# A Minibinder at a Strand of a GxxExxY Protein

A glutamate sat amid the strands and loops of this site, on a GxxExxY protein from an unclassified Sulfurihydrogenibium, facing a 70-residue minibinder. All structures and changes in binding described here were computed, not measured.

Target sequence, possibly a single domain: MKLKEQEELIIQKVINEILDSAKVVFQDLGEGWSEAVYQKAMEVELRERGIKYEEQRVLPIYYKDKYVVGEGIPDLIILIELESGKRVHIIIELKTDTDIKEDHKIQTQKYIKALKKSLSSEKDIVYPVGFIINFIKPSKEKLGEEIMELQVDDSMIQWLKVNVEI

Starting binder: VRRNRIRVGDDTYLVLVSRLHDGDELYRNVYARNLNVEPSRYEQVLVKPEDVDDDYAYFEFRGREQRVRL

Predicted starting complex, target first:
Amino acid sequence: MKLKEQEELIIQKVINEILDSAKVVFQDLGEGWSEAVYQKAMEVELRERGIKYEEQRVLPIYYKDKYVVGEGIPDLIILIELESGKRVHIIIELKTDTDIKEDHKIQTQKYIKALKKSLSSEKDIVYPVGFIINFIKPSKEKLGEEIMELQVDDSMIQWLKVNVEI
Amino acid sequence: VRRNRIRVGDDTYLVLVSRLHDGDELYRNVYARNLNVEPSRYEQVLVKPEDVDDDYAYFEFRGREQRVRL
């Protein structure tokens, strides 16, 4: 189903608000938190901006278009209700990784296709563009020389002094 | 996601629950699939905030009142 130019502008405005949400979240929290922490902060931003969203939506995975063999659970699905009565569904995947990777992209593409198969109403539209937002992870290469080792039998534990001005 | 099970007559359903946020309102979508039928499909039931307490979502499914643990 085709979206009108005005409807695409509305969708783009919401996408821009989502990207700004991620910027605000990262500015406040900084790097180094878990994905779950960033998702909870994103949800605060989305709710404060009046953006409707669903978390933990179940996307059936079909074998031979018939047998359910698993369930995909995207991080967030953004819901945009248009004046025409159309409901637009947009997949957002959140990551905390050193980089965005090809398998993240492939998974998102699979989720978009699965979402389309899960919807039956003509008013429900799957946006063909999904988004991966990566709250970048600190590089491991910045440590190393200060990490201490304490031998335990045939193995070791590692320890590190961490200081901060308080 | 919690994978719940409910019984409806002789059938057992796998039930998964999502969280649908509309401003300060928190709905649930209940996704239920009959495990005694092959092939089967998920059915979706929207649950209003007033039908959810701290422990359960309450809904009508196939003519019967049901609840699932959150």

That glutamate, target E54, was hydrogen-bonded to binder S18, N29 and Y31. On either side of it, target Y53 and E55 paired through their backbones with the binder's second strand. Each mutant carried one substitution in the running best, initially the starting binder.

## 1. R3->K

Binder loop residue R3 formed a salt bridge with target E71. With R3->K installed, the binder was predicted to be about equivalent. Lysine kept the bridge, suggesting that either cation served. The substitution was not retained.

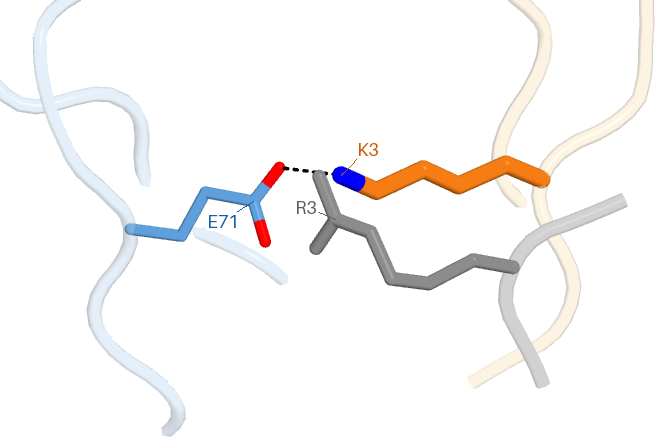
R3->K beside target E71, with the old side chain gray, the new one orange and target residues blue, as in every close-up. Dashes in these pictures mark polar contacts in a single prediction; the discussion ignores those that don't recur across predictions.

## 2. V1->L

At the binder's N-terminus, V1 rested against target Q56 and I73. When the binder carried V1->L, its predicted affinity fell. Leucine touched the same residues, so the contacts did not explain the loss. Valine stayed.

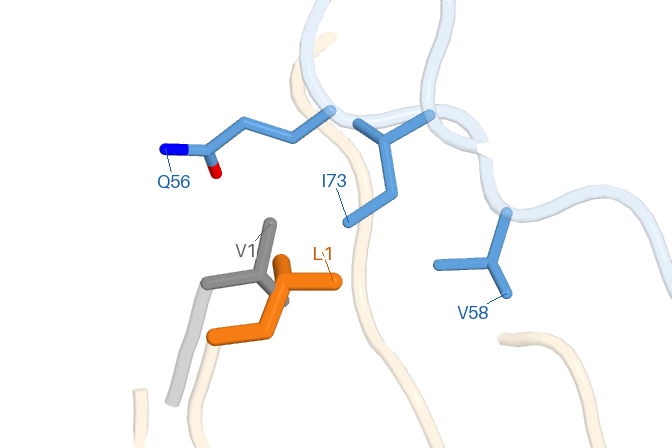
V1->L with target Q56, V58 and I73.

## 3. P39->F

Binder P39 lay in a loop against target K66. Relative to the running best, P39->F weakened the modelled association. Phenylalanine reached target Y67 as well as K66, and binder R41 met target Y62. Despite the added contact, a bulky ring perhaps suited this loop poorly.

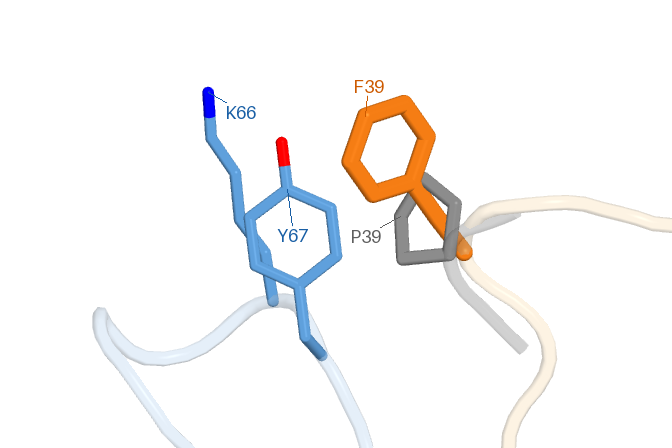
P39->F with target K66 and Y67.

## 4. S18->R

S18, on the binder's second strand, hydrogen-bonded to target E54 and touched Q56. Predicted affinity after S18->R was greatly reduced. No reliable bound arrangement emerged. Although arginine complements glutamate in charge, it was probably too large for the space.

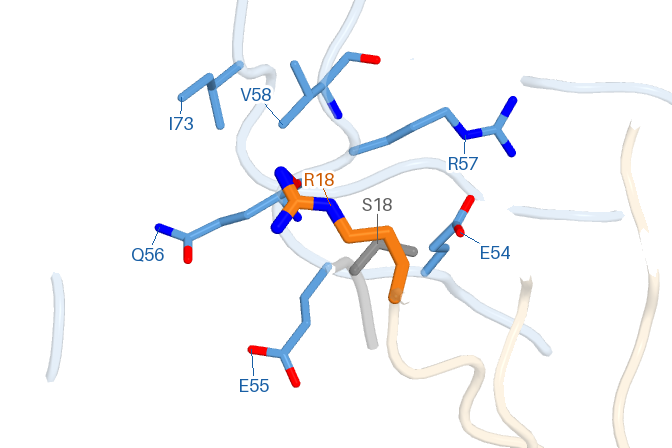
S18->R with target E54, E55, Q56, R57, V58 and I73.

## 5. R19->A

Binder R19, on the same strand, engaged target E55 through both a backbone hydrogen bond and a salt bridge. Where R19->A was made, computed affinity was essentially preserved. Alanine kept the backbone bond and some packing, implying that the bridge was dispensable. The running best remained unchanged.

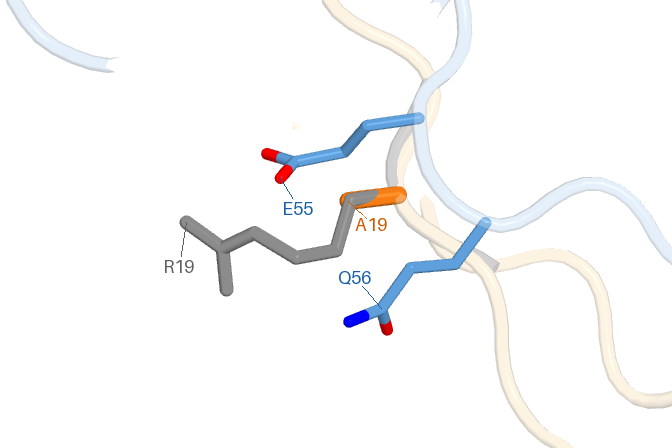
R19->A with target E55 and Q56.

## 6. Y31->H

From the binder's third strand, Y31 hydrogen-bonded to target E54 and lay against R57 and V58. The binder with Y31->H was a weaker predicted hit than the running best. Histidine retained only the R57 contact, probably because it lacked the reach of tyrosine and its hydroxyl.

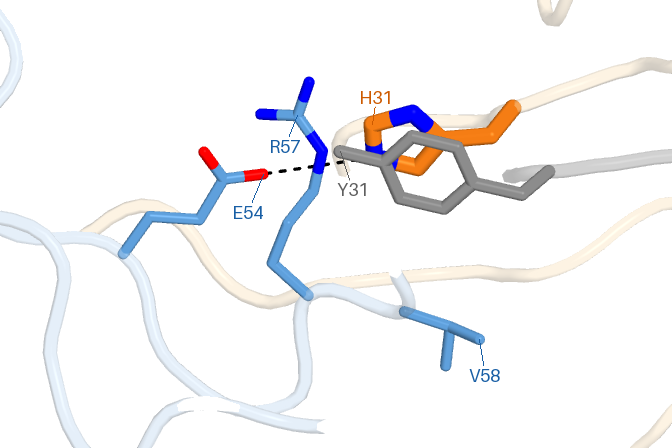
Y31->H with target E54, R57 and V58.

## 7. P39->G

Binder P39 still leaned on target K66. With P39->G installed, the model indicated a superior binder. Glycine made a backbone hydrogen bond with K66, while binder E38 left target Y67 for a salt bridge with K66. Unlike proline, glycine has an amide hydrogen and great conformational freedom, which may have let the loop settle. This mutant became the running best.

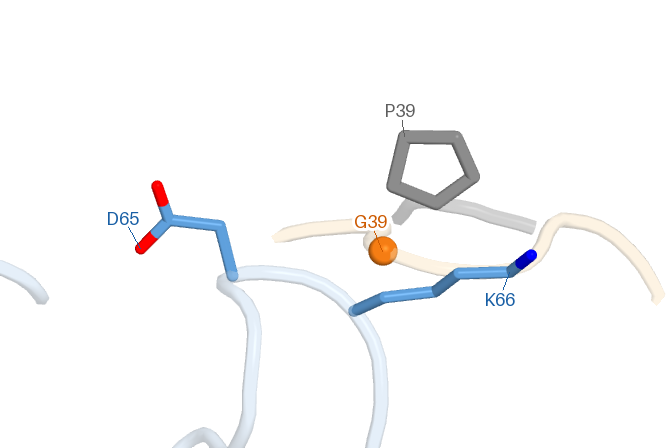
P39->G with target D65 and K66, the old binder laid onto the new pose.

## 8. S18->H

Binder S18 now touched target R57 while keeping its hydrogen bond to E54. Once the binder carried S18->H, its expected affinity fell sharply. Histidine lay against R57 and V58 without bonding to E54. The backbone bond between binder R19 and target E55 also vanished, suggesting that the ring pushed the strands apart.

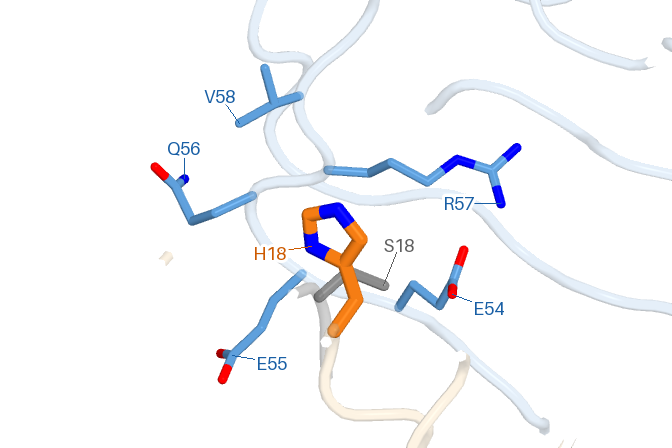
S18->H with target E54, E55, Q56, R57 and V58.

## 9. L16->F

L16, on the binder's second strand, contacted target V58. Relative to the running best, L16->F strengthened the predicted association. Phenylalanine spanned V58 and E71, binder V1 regained target Q56 and I73, and binder E38 hydrogen-bonded to target Y67. The broad ring probably covered the nonpolar surface around V58 more fully. This mutant, carrying P39->G/L16->F, became the running best.

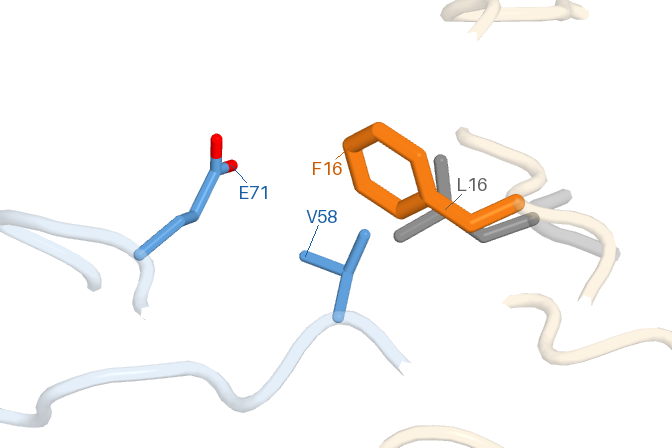
L16->F with target V58 and E71.

## 10. G39->R

Binder G39 by now only grazed target K66. Computed affinity after G39->R was reduced. Arginine put a positive charge against the lysine, and binder S40 lost its backbone hydrogen bond to target Y62. Repulsion may have contributed, but the earlier phenylalanine result suggested that bulk was also unwelcome.

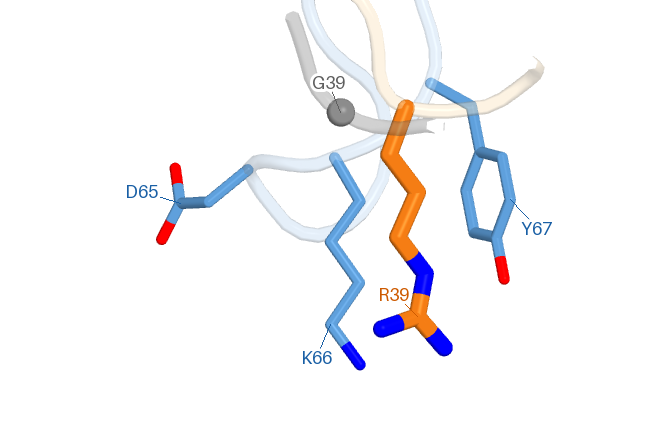
G39->R with target D65, K66 and Y67.

## 11. R41->D

Binder loop residue R41 lay against target Y62 and hydrogen-bonded to the backbone of D65. Where R41->D was made, predicted affinity slipped. Aspartate bonded to Y62, but the D65 link disappeared, as did binder E38's salt bridge to target K66 and hydrogen bond to Y67. Arginine's long, hydrogen-donating side chain had probably steadied the loop.

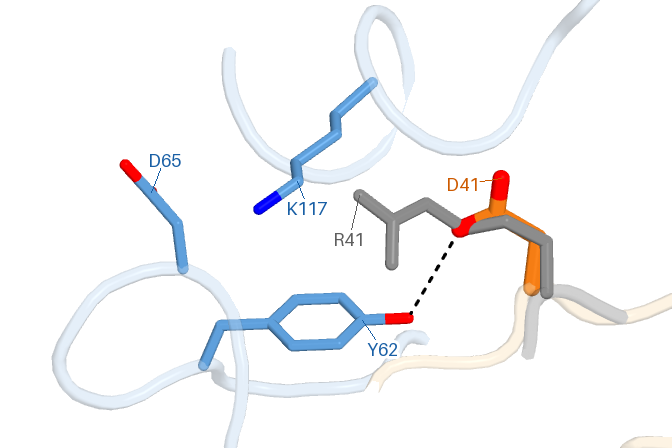
R41->D with target Y62, D65 and K117.

## 12. Y42->G

Next in the binder loop, Y42 covered target P60. The binder with Y42->G was modelled as a hit comparable to the running best. Position 42 no longer made lasting contact, but binder G39 recovered its backbone bond to target K66. Either the ring contributed little or the adjustment compensated. Tyrosine was kept.

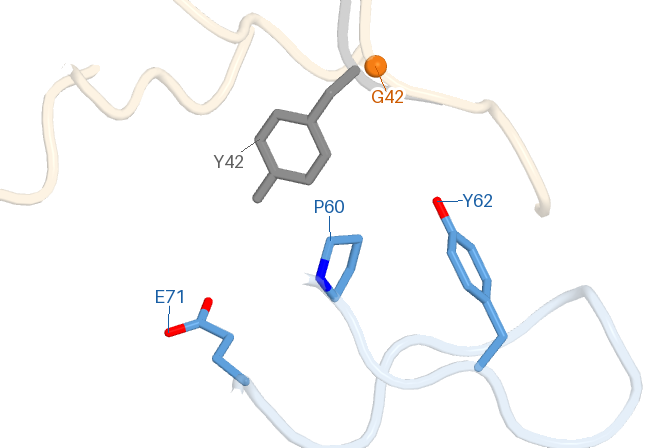
Y42->G with target P60, Y62 and E71.

## 13. S18->L

Binder S18 remained bonded to target E54 and in contact with R57. With S18->L installed, the binder was predicted to be far inferior. Leucine touched only R57, and binder V1 lost target Q56, V58 and I73. Charged, aromatic and aliphatic replacements had all fared badly, pointing to serine's small size, its hydroxyl, or both.

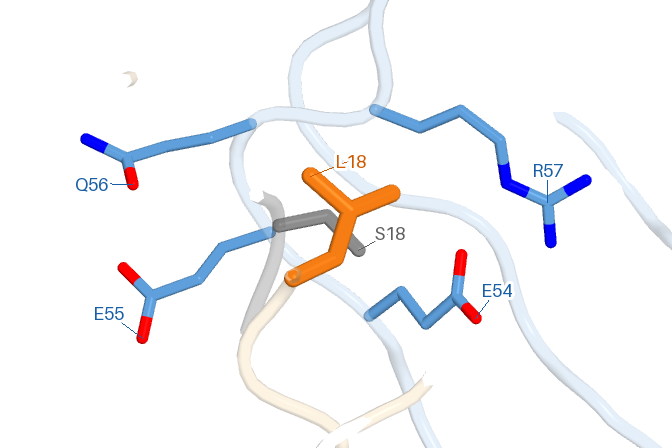
S18->L with target E54, E55, Q56 and R57.

## 14. R33->Y

R33, on the binder's third strand, rested on target V68. When the binder carried R33->Y, its modelled affinity fell. Tyrosine met target P60 instead. New hydrogen bonds formed nearby, but binder R41 lost target Y62 and D65, and binder E38 lost Y67. The rigid ring seemingly displaced the neighbouring loop.

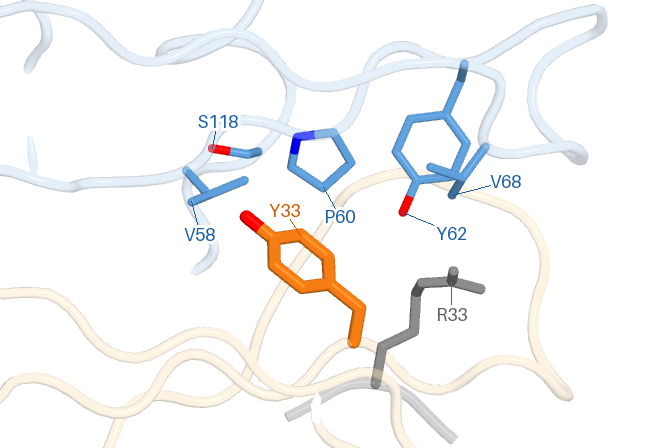
R33->Y with target V58, P60, Y62, V68 and S118.

## 15. E38->S

Binder loop residue E38 formed a salt bridge with target K66 and a hydrogen bond with Y67. Relative to the running best, E38->S did not appreciably alter the computed association. Serine merely touched K66, so those polar bonds probably added little, as is common where water competes for them. Glutamate stayed.

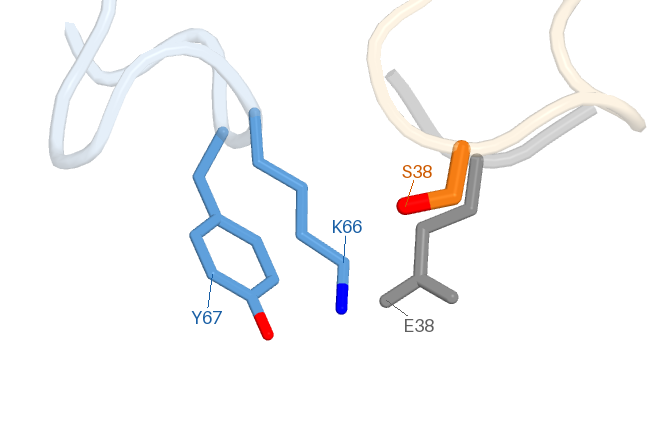
E38->S with target K66 and Y67.

## 16. R19->F

Binder R19 kept its backbone bond and salt bridge to target E55 and also touched Q56. Predicted affinity after R19->F was reduced. Phenylalanine preserved the backbone bond and packing, while binder V1 and E38 lost some target contacts. Since alanine had been tolerated, the missing bridge was an unlikely cause; a large nonpolar ring perhaps suited these polar neighbours poorly.

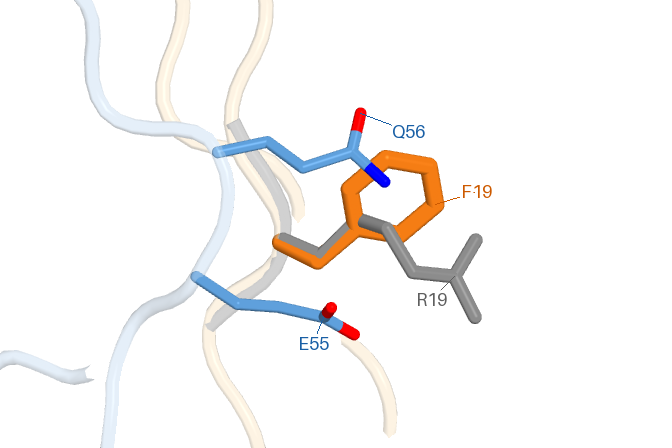
R19->F with target E55 and Q56.

## 17. R19->H

Binder R19 again started against target E55 and Q56. Where R19->H was made, expected affinity was roughly maintained. Histidine kept the backbone bond and replaced the salt bridge with a hydrogen bond to E55. A smaller, polar ring was apparently acceptable, but the substitution was not carried forward.

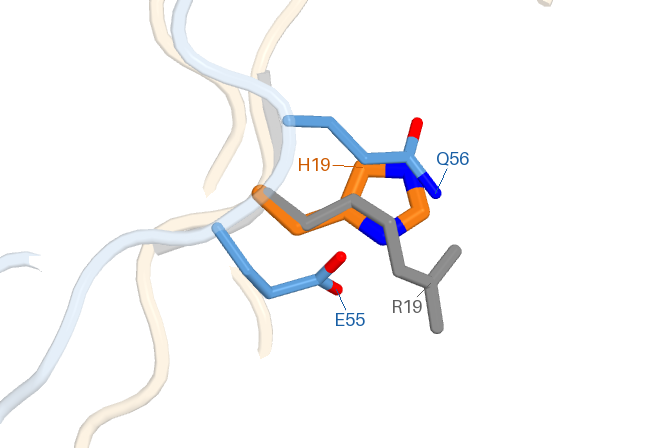
R19->H with target E55 and Q56.

## What the target wanted

The best design overall was mutant 9, carrying L16->F/P39->G. It was predicted to bind far better than the starting binder, with a confidently modelled interface.

Final binder: VRRNRIRVGDDTYLVFVSRLHDGDELYRNVYARNLNVEGSRYEQVLVKPEDVDDDYAYFEFRGREQRVRL

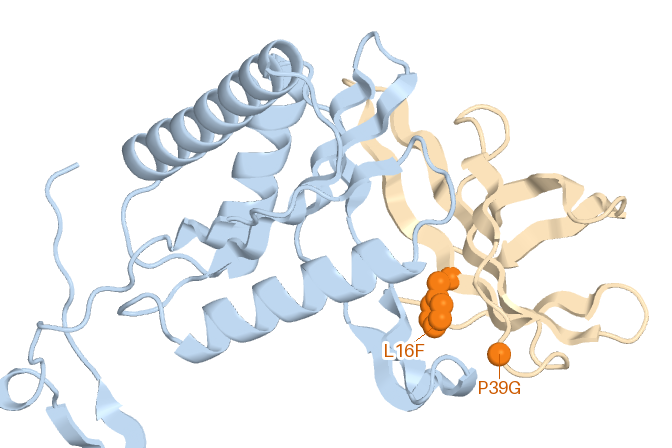
The final complex, with the target pale blue, the binder pale orange and the side chains that differed from the start as orange spheres.

The predictions favored a polar core around target E54: a small serine at binder position 18 and a far-reaching tyrosine at 31. Binder N29's bond to E54 and H21's pairing with target Y53 also lay in this core, though neither was tested. Binder position 19 paired with target E55 through its backbone and accepted arginine, alanine or histidine.

Around target V58, the predictions preferred phenylalanine at binder position 16 and valine at 1, with either arginine or lysine at 3 facing target E71. Toward the target's Y62 to V68 segment, they favored glycine at binder position 39 and arginines at 33 and 41, while the side chains at 38 and 42 appeared to matter less.

The models argued above all against larger residues at binder position 18. They also disfavored bulk at 39, phenylalanine at 19, histidine at 31, tyrosine at 33, aspartate at 41 and leucine at 1.